# Tuning a helical minibinder against a Nocardioides DUF6752 protein

The starting design was a 77-residue minibinder whose two helices lay against a largely helical surface of a DUF6752 domain-containing protein from Nocardioides. All structures and binding effects described here were computed, not measured in a laboratory.

Target sequence, possibly one domain of the protein: MAQLNRHNVREGLQRFGPVKLRIEVAKLAKRVAELEDEVQECRRDQHRLAELTDIVQELLVPLSRRDQAAVDEVLAKYTEQLG

Starting binder: SRRRRRRARRELMRRKVEAADRFLAEGFEIPAVQGEIERAAAAGESGEVLRRLQRELEALVERFWRDADELMRLLAQ

Predicted complex (target, then binder):
């Protein structure tokens, strides 16, 4: 009967606890890496949009009027900025 | 969820950037092709060369306005 007490349920739970914690840490590390990738992509998109926003906003009215000459004029203004 | 909403916003932003880049590239190419036609005419190039360049310009302008419409549609969202 003393031998059955050595298979204490608490010891089993303590052993599962450290393993479960390692699994959760691994999940969090993977999630952090994914978030870091998402942030990098977002920063690139934000920079591209900032470069394009002034140009596109200036174009909205000429575009709605299908005014080719006005569009050409705006684009010429930004040629050196866009390369 | 917040993750799904953030992904959707990022995808829309990427589509806007891609549409704007495509539209702008075509917009800059139009005067380049127009200049090519002008120089070819001044140089006395054959009518076949000039007609080929004119067809190229017409196709480019058609794509330009198609992509302009797509860009305007995306920006309205």
């Amino acid at each position: 009967m003393a031998q059955l007490n050595r298979h204490n349920v608490r010891e089993g739970l303590q052993r599962f606890g450290p393993v479960k914690l390692r699994i959760e840490v691994a999940k969090l590390a993977k999630r952090v890496a994914e978030l870091e990738d998402e942030v990098q992509e977002c920063r690139r998109d934000q920079h591209r949009l900032a470069e394009l926003t002034d140009i596109v906003q200036e174009l909205l009215v000429p575009l709605s009027r299908r005014d080719q000459a006005a569009v050409d004029e705006v684009l010429a203004k930004y040629t050196e900025q866009l390369g | 969820s917040r993750r799904r909403r953030r992904r959707a916003r990022r995808e829309l932003m990427r589509r806007k950037v891609e549409a704007a880049d495509r539209f702008l590239a075509e917009g800059f190419e139009i005067p380049a092709v127009q200049g090519e036609i002008e120089r070819a005419a001044a140089a006395g190039e054959s009518g076949e060369v000039l007609r080929r360049l004119q067809r190229e310009l017409e196709a480019l302008v058609e794509r330009f306005w198609r992509d302009a419409d797509e860009l305007m549609r995306l920006l309205a969202q």

On binder helix 1, Arg10 formed a salt bridge with target Glu38, while Met13 and Val17 met the target between Asp45 and Leu49. Binder Phe23, Leu24 and Phe28 rested against target leucines. On helix 2, Phe64, Trp65 and Met72 covered the area around target Leu63 and Val71.

Each candidate was made from the parent, the best design up to that point. Residues belong to the binder unless marked as the target's.

## Along the two helices

The predicted binding call for Gln34Glu was essentially no change. Neither side chain held a steady contact with the target, so the new charge apparently had no partner. The parent was kept.

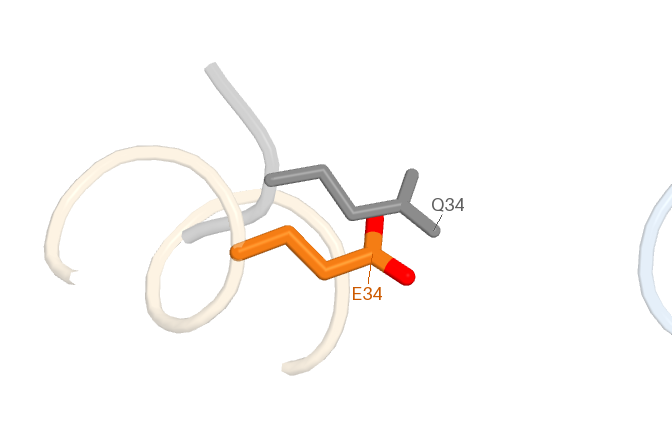
Gln34Glu, with the old side chain gray and the new one orange; target residues, blue in other close-ups, were too distant to draw. Throughout, dashed lines are the polar contacts of just the one model drawn; the discussion ignores those that don't recur across predictions.

What Met13Tyr did, basically, was reduce predicted binding. Methionine had lain against target Asp45, Gln46 and Leu49, but the candidate could not be placed reliably. A rigid ring may have fitted this surface less well than a flexible chain.

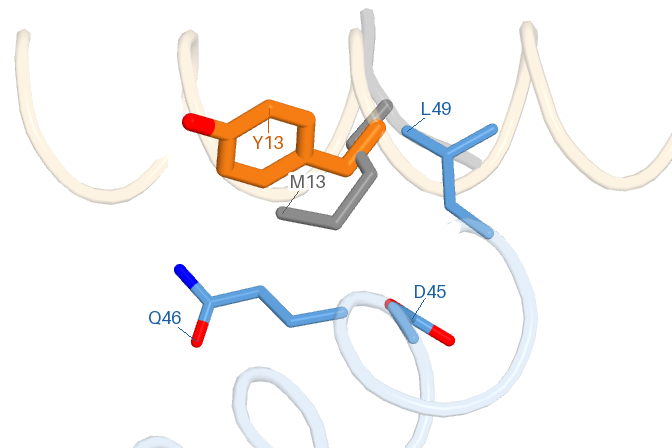
Met13Tyr beside target Asp45, Gln46 and Leu49.

When Met72Trp was applied, contact with the target was expected to weaken. Methionine had rested on target Leu63, and no dependable binding arrangement emerged with tryptophan. Both are hydrophobic, so the indole's size or shape was a plausible cause.

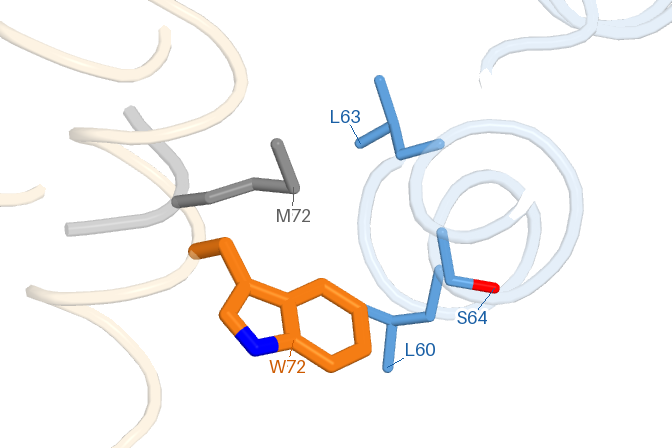
Met72Trp near target Leu60, Leu63 and Ser64.

Predicted affinity after Phe28Tyr with Met72Gln was reduced. Phe28 had touched target Leu75 and Thr79, and Met72 target Leu63, but the new complex was uncertain. Both changes brought polar groups to largely nonpolar contacts, and either could have been responsible.

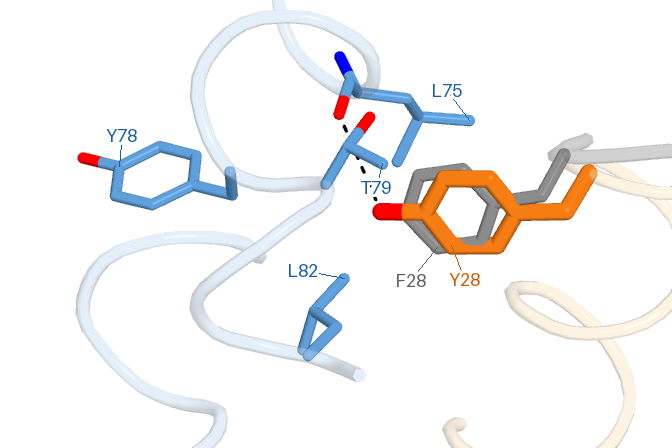
Phe28Tyr among target Leu75, Tyr78, Thr79 and Leu82.

## Around target Gln68 and Val71

Against the target, Val61Lys made for a better predicted binder. Valine had only grazed target Gln68, whereas lysine settled against it. No salt bridge appeared, suggesting that reach mattered more than charge. This candidate became the parent.

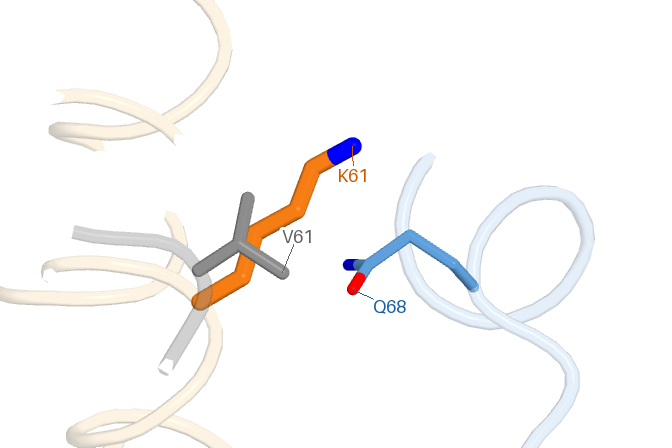
Val61Lys next to target Gln68.

The computed binding call for Gly27Val with Trp65Ser was a large loss. Gly27 had scarcely reached target Leu75, while Trp65 had contacted target Leu63, Arg66 and Val71 and hydrogen-bonded to target Gln68. The candidate had no trustworthy placement. Losing the ring seemed costly, although crowding by valine could not be excluded.

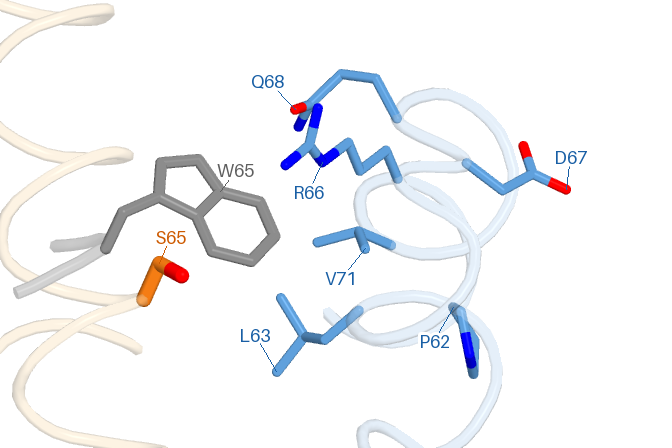
Trp65Ser with target Leu63, Arg66, Gln68 and Val71.

Basically, Phe64Tyr reduced modelled binding. Phenylalanine had leaned on target Val71, and with tyrosine the binder's position became unclear. The only addition was a hydroxyl, which may have been costly to bury against a nonpolar surface.

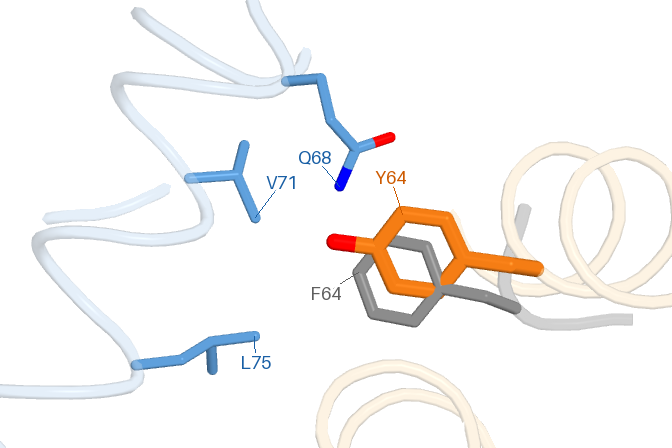
Phe64Tyr near target Gln68, Val71 and Leu75.

## The face of helix 1

With Val17Ile applied, contact with the target was predicted to strengthen. In this parent valine met target Asp45, Arg48 and Leu49, and isoleucine kept the same partners. Its extra carbon probably filled the space more snugly. The change was carried forward.

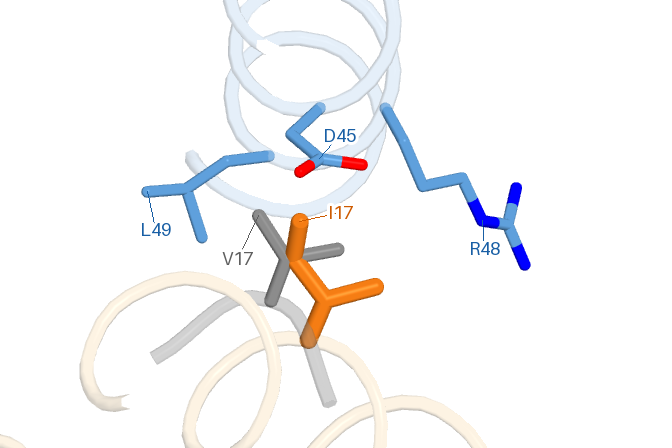
Val17Ile beside target Asp45, Arg48 and Leu49.

Computed affinity after Asp21Glu was improved. Glutamate preserved the salt bridge to target Arg48 and also lay against that arginine and target Leu52. Elsewhere, Ile17 reached target Leu52 and Leu71 reached target Val56. The longer acid seemed to allow closer packing without giving up the charge pair, and it joined the parent.

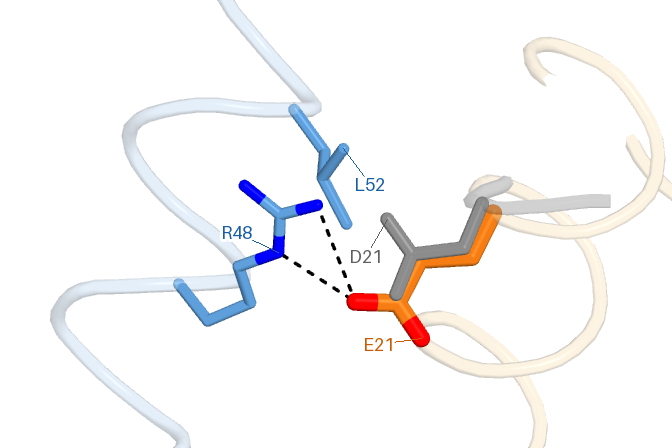
Asp21Glu with target Arg48 and Leu52.

Against the target, Ile30Leu made for a worse predicted binder. Both isomers only brushed target Gln68 and Asp72, so the contacts did not explain the loss.

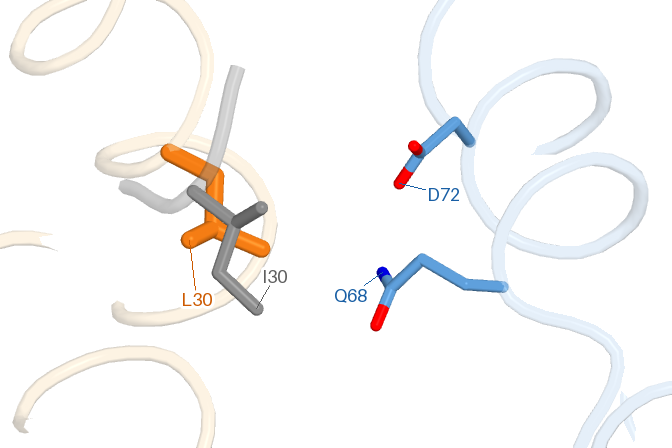
Ile30Leu near target Gln68 and Asp72.

The predicted call for Glu21Phe was a large loss of binding. Glutamate had paired with target Arg48 and touched target Leu52, and no convincing complex formed with phenylalanine. A ring can rest on leucine but cannot form a salt bridge, which suggested that this position needed its negative charge, a slimmer shape, or both.

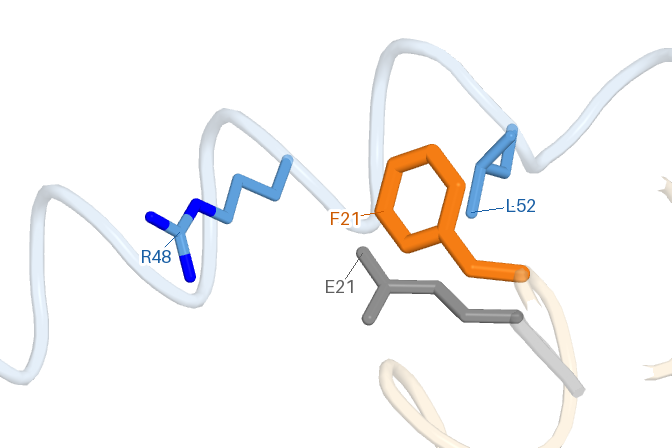
Glu21Phe beside target Arg48 and Leu52.

What Arg14Tyr and Leu71Phe did together was reduce expected binding. Tyrosine gave up the salt bridge to target Asp45 and found no steady partner, while Phe71 stayed on target Val56. Phe64 gained target Leu63, but Met13 lost target Gln46 and Leu49, and Ile17 lost target Asp45. That loosening along helix 1 pointed toward position 14, though neither change was tested alone.

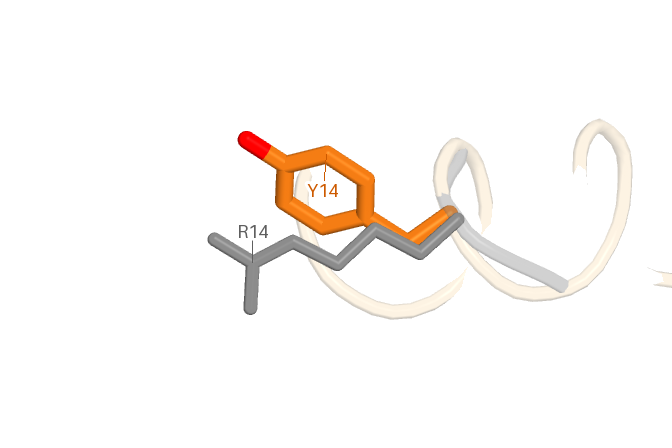
Arg14Tyr, with the old binder overlaid on the new pose and no target residue near enough to draw.

When Ile17Glu was applied, binding was expected to weaken sharply. Isoleucine had nestled against target Asp45, Leu49 and Leu52. Glutamate gained a salt bridge to target Arg48 but put its charge close to target Asp45, another acid. Arg14 lost its bridge to that aspartate, and Glu21 left target Leu52. Repulsion and poorer hydrophobic packing probably outweighed the new pairing.

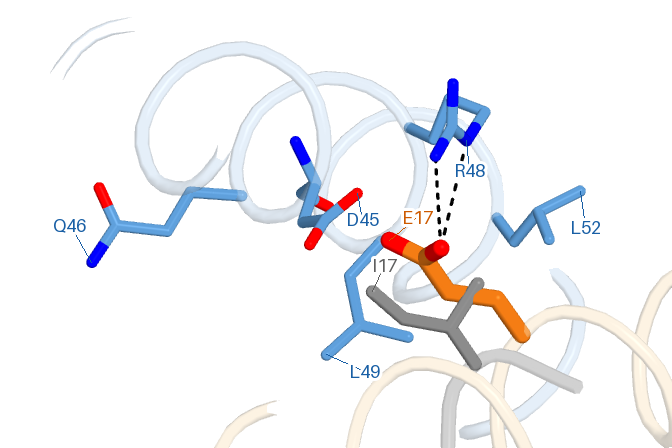
Ile17Glu among target Asp45, Arg48, Leu49 and Leu52.

## Target Leu63, the nearby loop and the wider surface

Modelled affinity after Ala68Tyr was greatly reduced. Alanine had hardly reached target Leu63, which both Tyr68 and Phe64 now contacted. However, Phe23 lost target Leu59 and Leu71 lost target Val56. The bulky ring may have propped the surfaces apart, gaining local contact at its neighbors' expense.

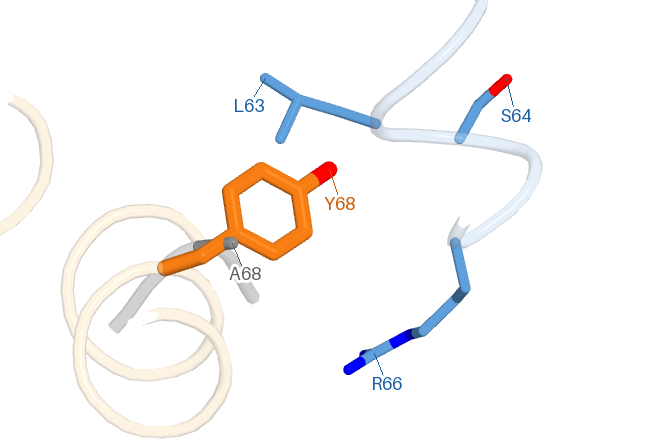
Ala68Tyr near target Leu63, Ser64 and Arg66.

Against the target, Pro31Ile with Trp65Tyr made for a better predicted binder. Proline had skimmed target Asp72, whereas isoleucine lay against both it and target Leu75. Tyr65 retained tryptophan's contacts with target Leu63 and Arg66 and its hydrogen bond to target Gln68.

Elsewhere, Gln34 gained a hydrogen bond to target Asp72, Lys16 met target Leu49, and Phe64 met target Leu63. Phe28 lost target Tyr78, and Asp69 lost its salt bridge to target Arg66. Replacing proline may have steadied helix 1 while adding packing, but the two changes could not be credited separately. Both entered the parent.

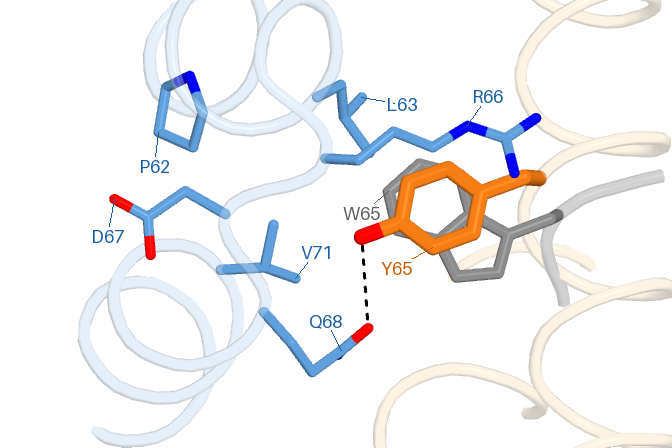
Trp65Tyr with target Leu63, Arg66, Gln68 and Val71.

The computed binding call for Tyr65Asp was a heavy loss. Aspartate formed a salt bridge with target Arg66 but surrendered the ring's packing and the hydrogen bond to target Gln68. Ile17 also slipped off target Leu52. A charge pair appeared to be a poor substitute for a broad aromatic surface.

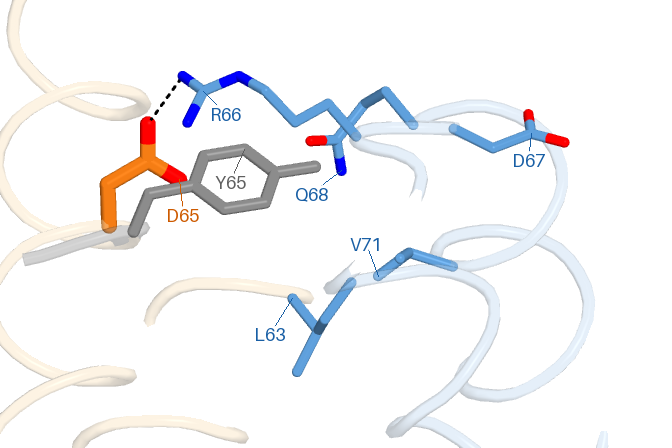
Tyr65Asp beside target Leu63, Arg66 and Gln68.

What Glu38Ala did, basically, was leave predicted binding about where it was. Neither residue steadily engaged the target, which probably explained the indifference. The change was not carried forward.

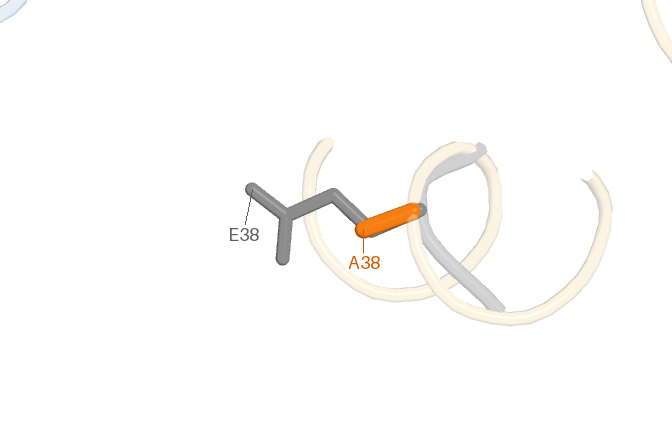
Binder Glu38Ala, with no target residue close enough to show.

When Ile30Leu and Tyr65Ala were applied, contact with the target was predicted to weaken greatly. Ile30 had by now settled on target Gln68, which leucine only grazed, and Ala65 kept none of tyrosine's contacts. Met13, Ile17 and Ala68 lost target Leu49, Leu52 and Leu63, respectively. Ring removal again looked costly, but Ile30Leu had hurt an earlier parent, so both may have contributed.

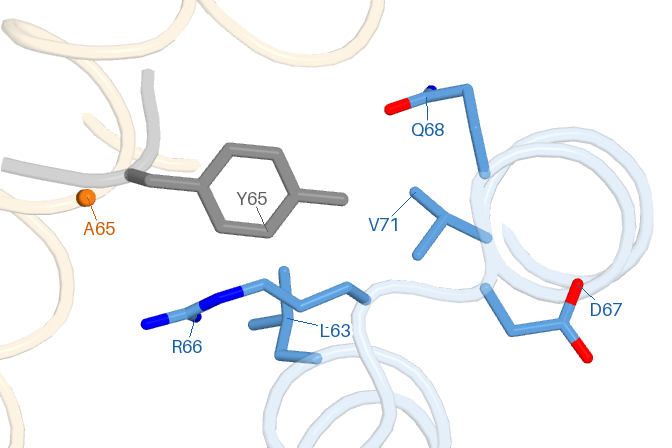
Tyr65Ala near target Leu63, Arg66 and Gln68.

Expected affinity after Ile17Tyr with Phe23Arg was much reduced. Ile17 had fitted against target Asp45, Arg48, Leu49 and Leu52, and Phe23 against target Leu59 and Leu63. The new binding geometry was unresolved. Crowding at position 17, a charge among leucines at position 23, or both could have been responsible.

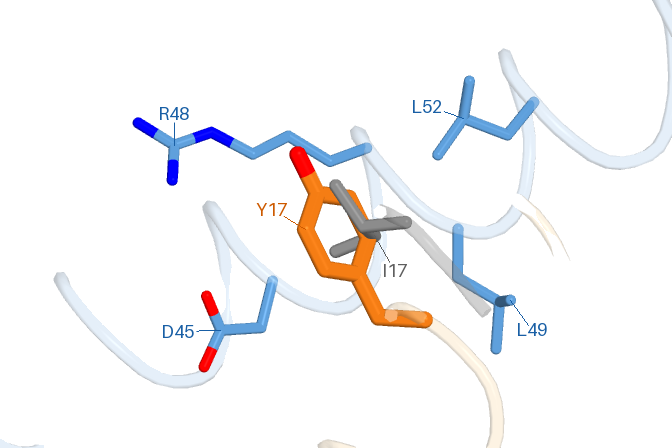
Ile17Tyr among target Asp45, Arg48, Leu49 and Leu52.

## The whole interface

The best design carried Val17Ile, Asp21Glu, Pro31Ile, Val61Lys and Trp65Tyr. It was predicted to bind far better than the starting design, with a confidently modelled interface.

Final binder: SRRRRRRARRELMRRKIEAAERFLAEGFEIIAVQGEIERAAAAGESGEVLRRLQRELEALKERFYRDADELMRLLAQ

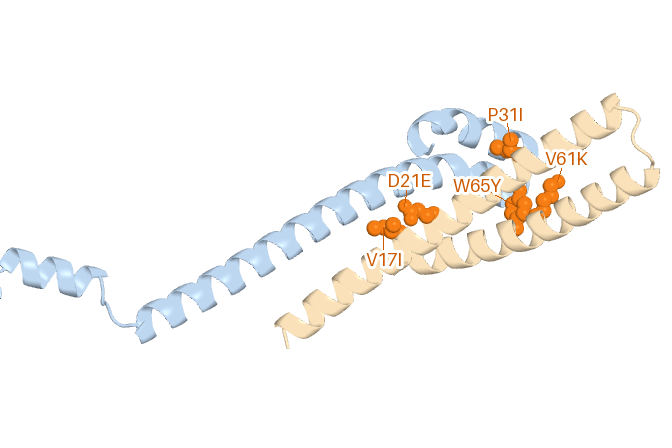
The final complex, with the target pale blue, the binder pale orange and side chains that differ from the start as orange spheres.

On helix 1, the predictions favored hydrophobic packing flanked by complementary charges. Flexible Met13 and branched Ile17 covered the area around target Leu49. Beside them, Arg10 paired with target Glu41, Arg14 with target Glu41 and Asp45, and Glu21 with target Arg48. Farther along, the preferred design placed Phe23 on target Leu59 and Leu63, and Phe28 and Ile31 on target Leu75, although these positions were only varied in paired changes.

On helix 2, the predictions favored a long side chain at 61, phenylalanine at 64, an aromatic ring capable of hydrogen bonding at 65, a small residue at 68 and methionine at 72. They argued against bulky rings at 13, 21, 68 and 72, an added hydroxyl at 64, and acids at 17 or 65, where a new salt bridge did not appear to repay the packing it displaced.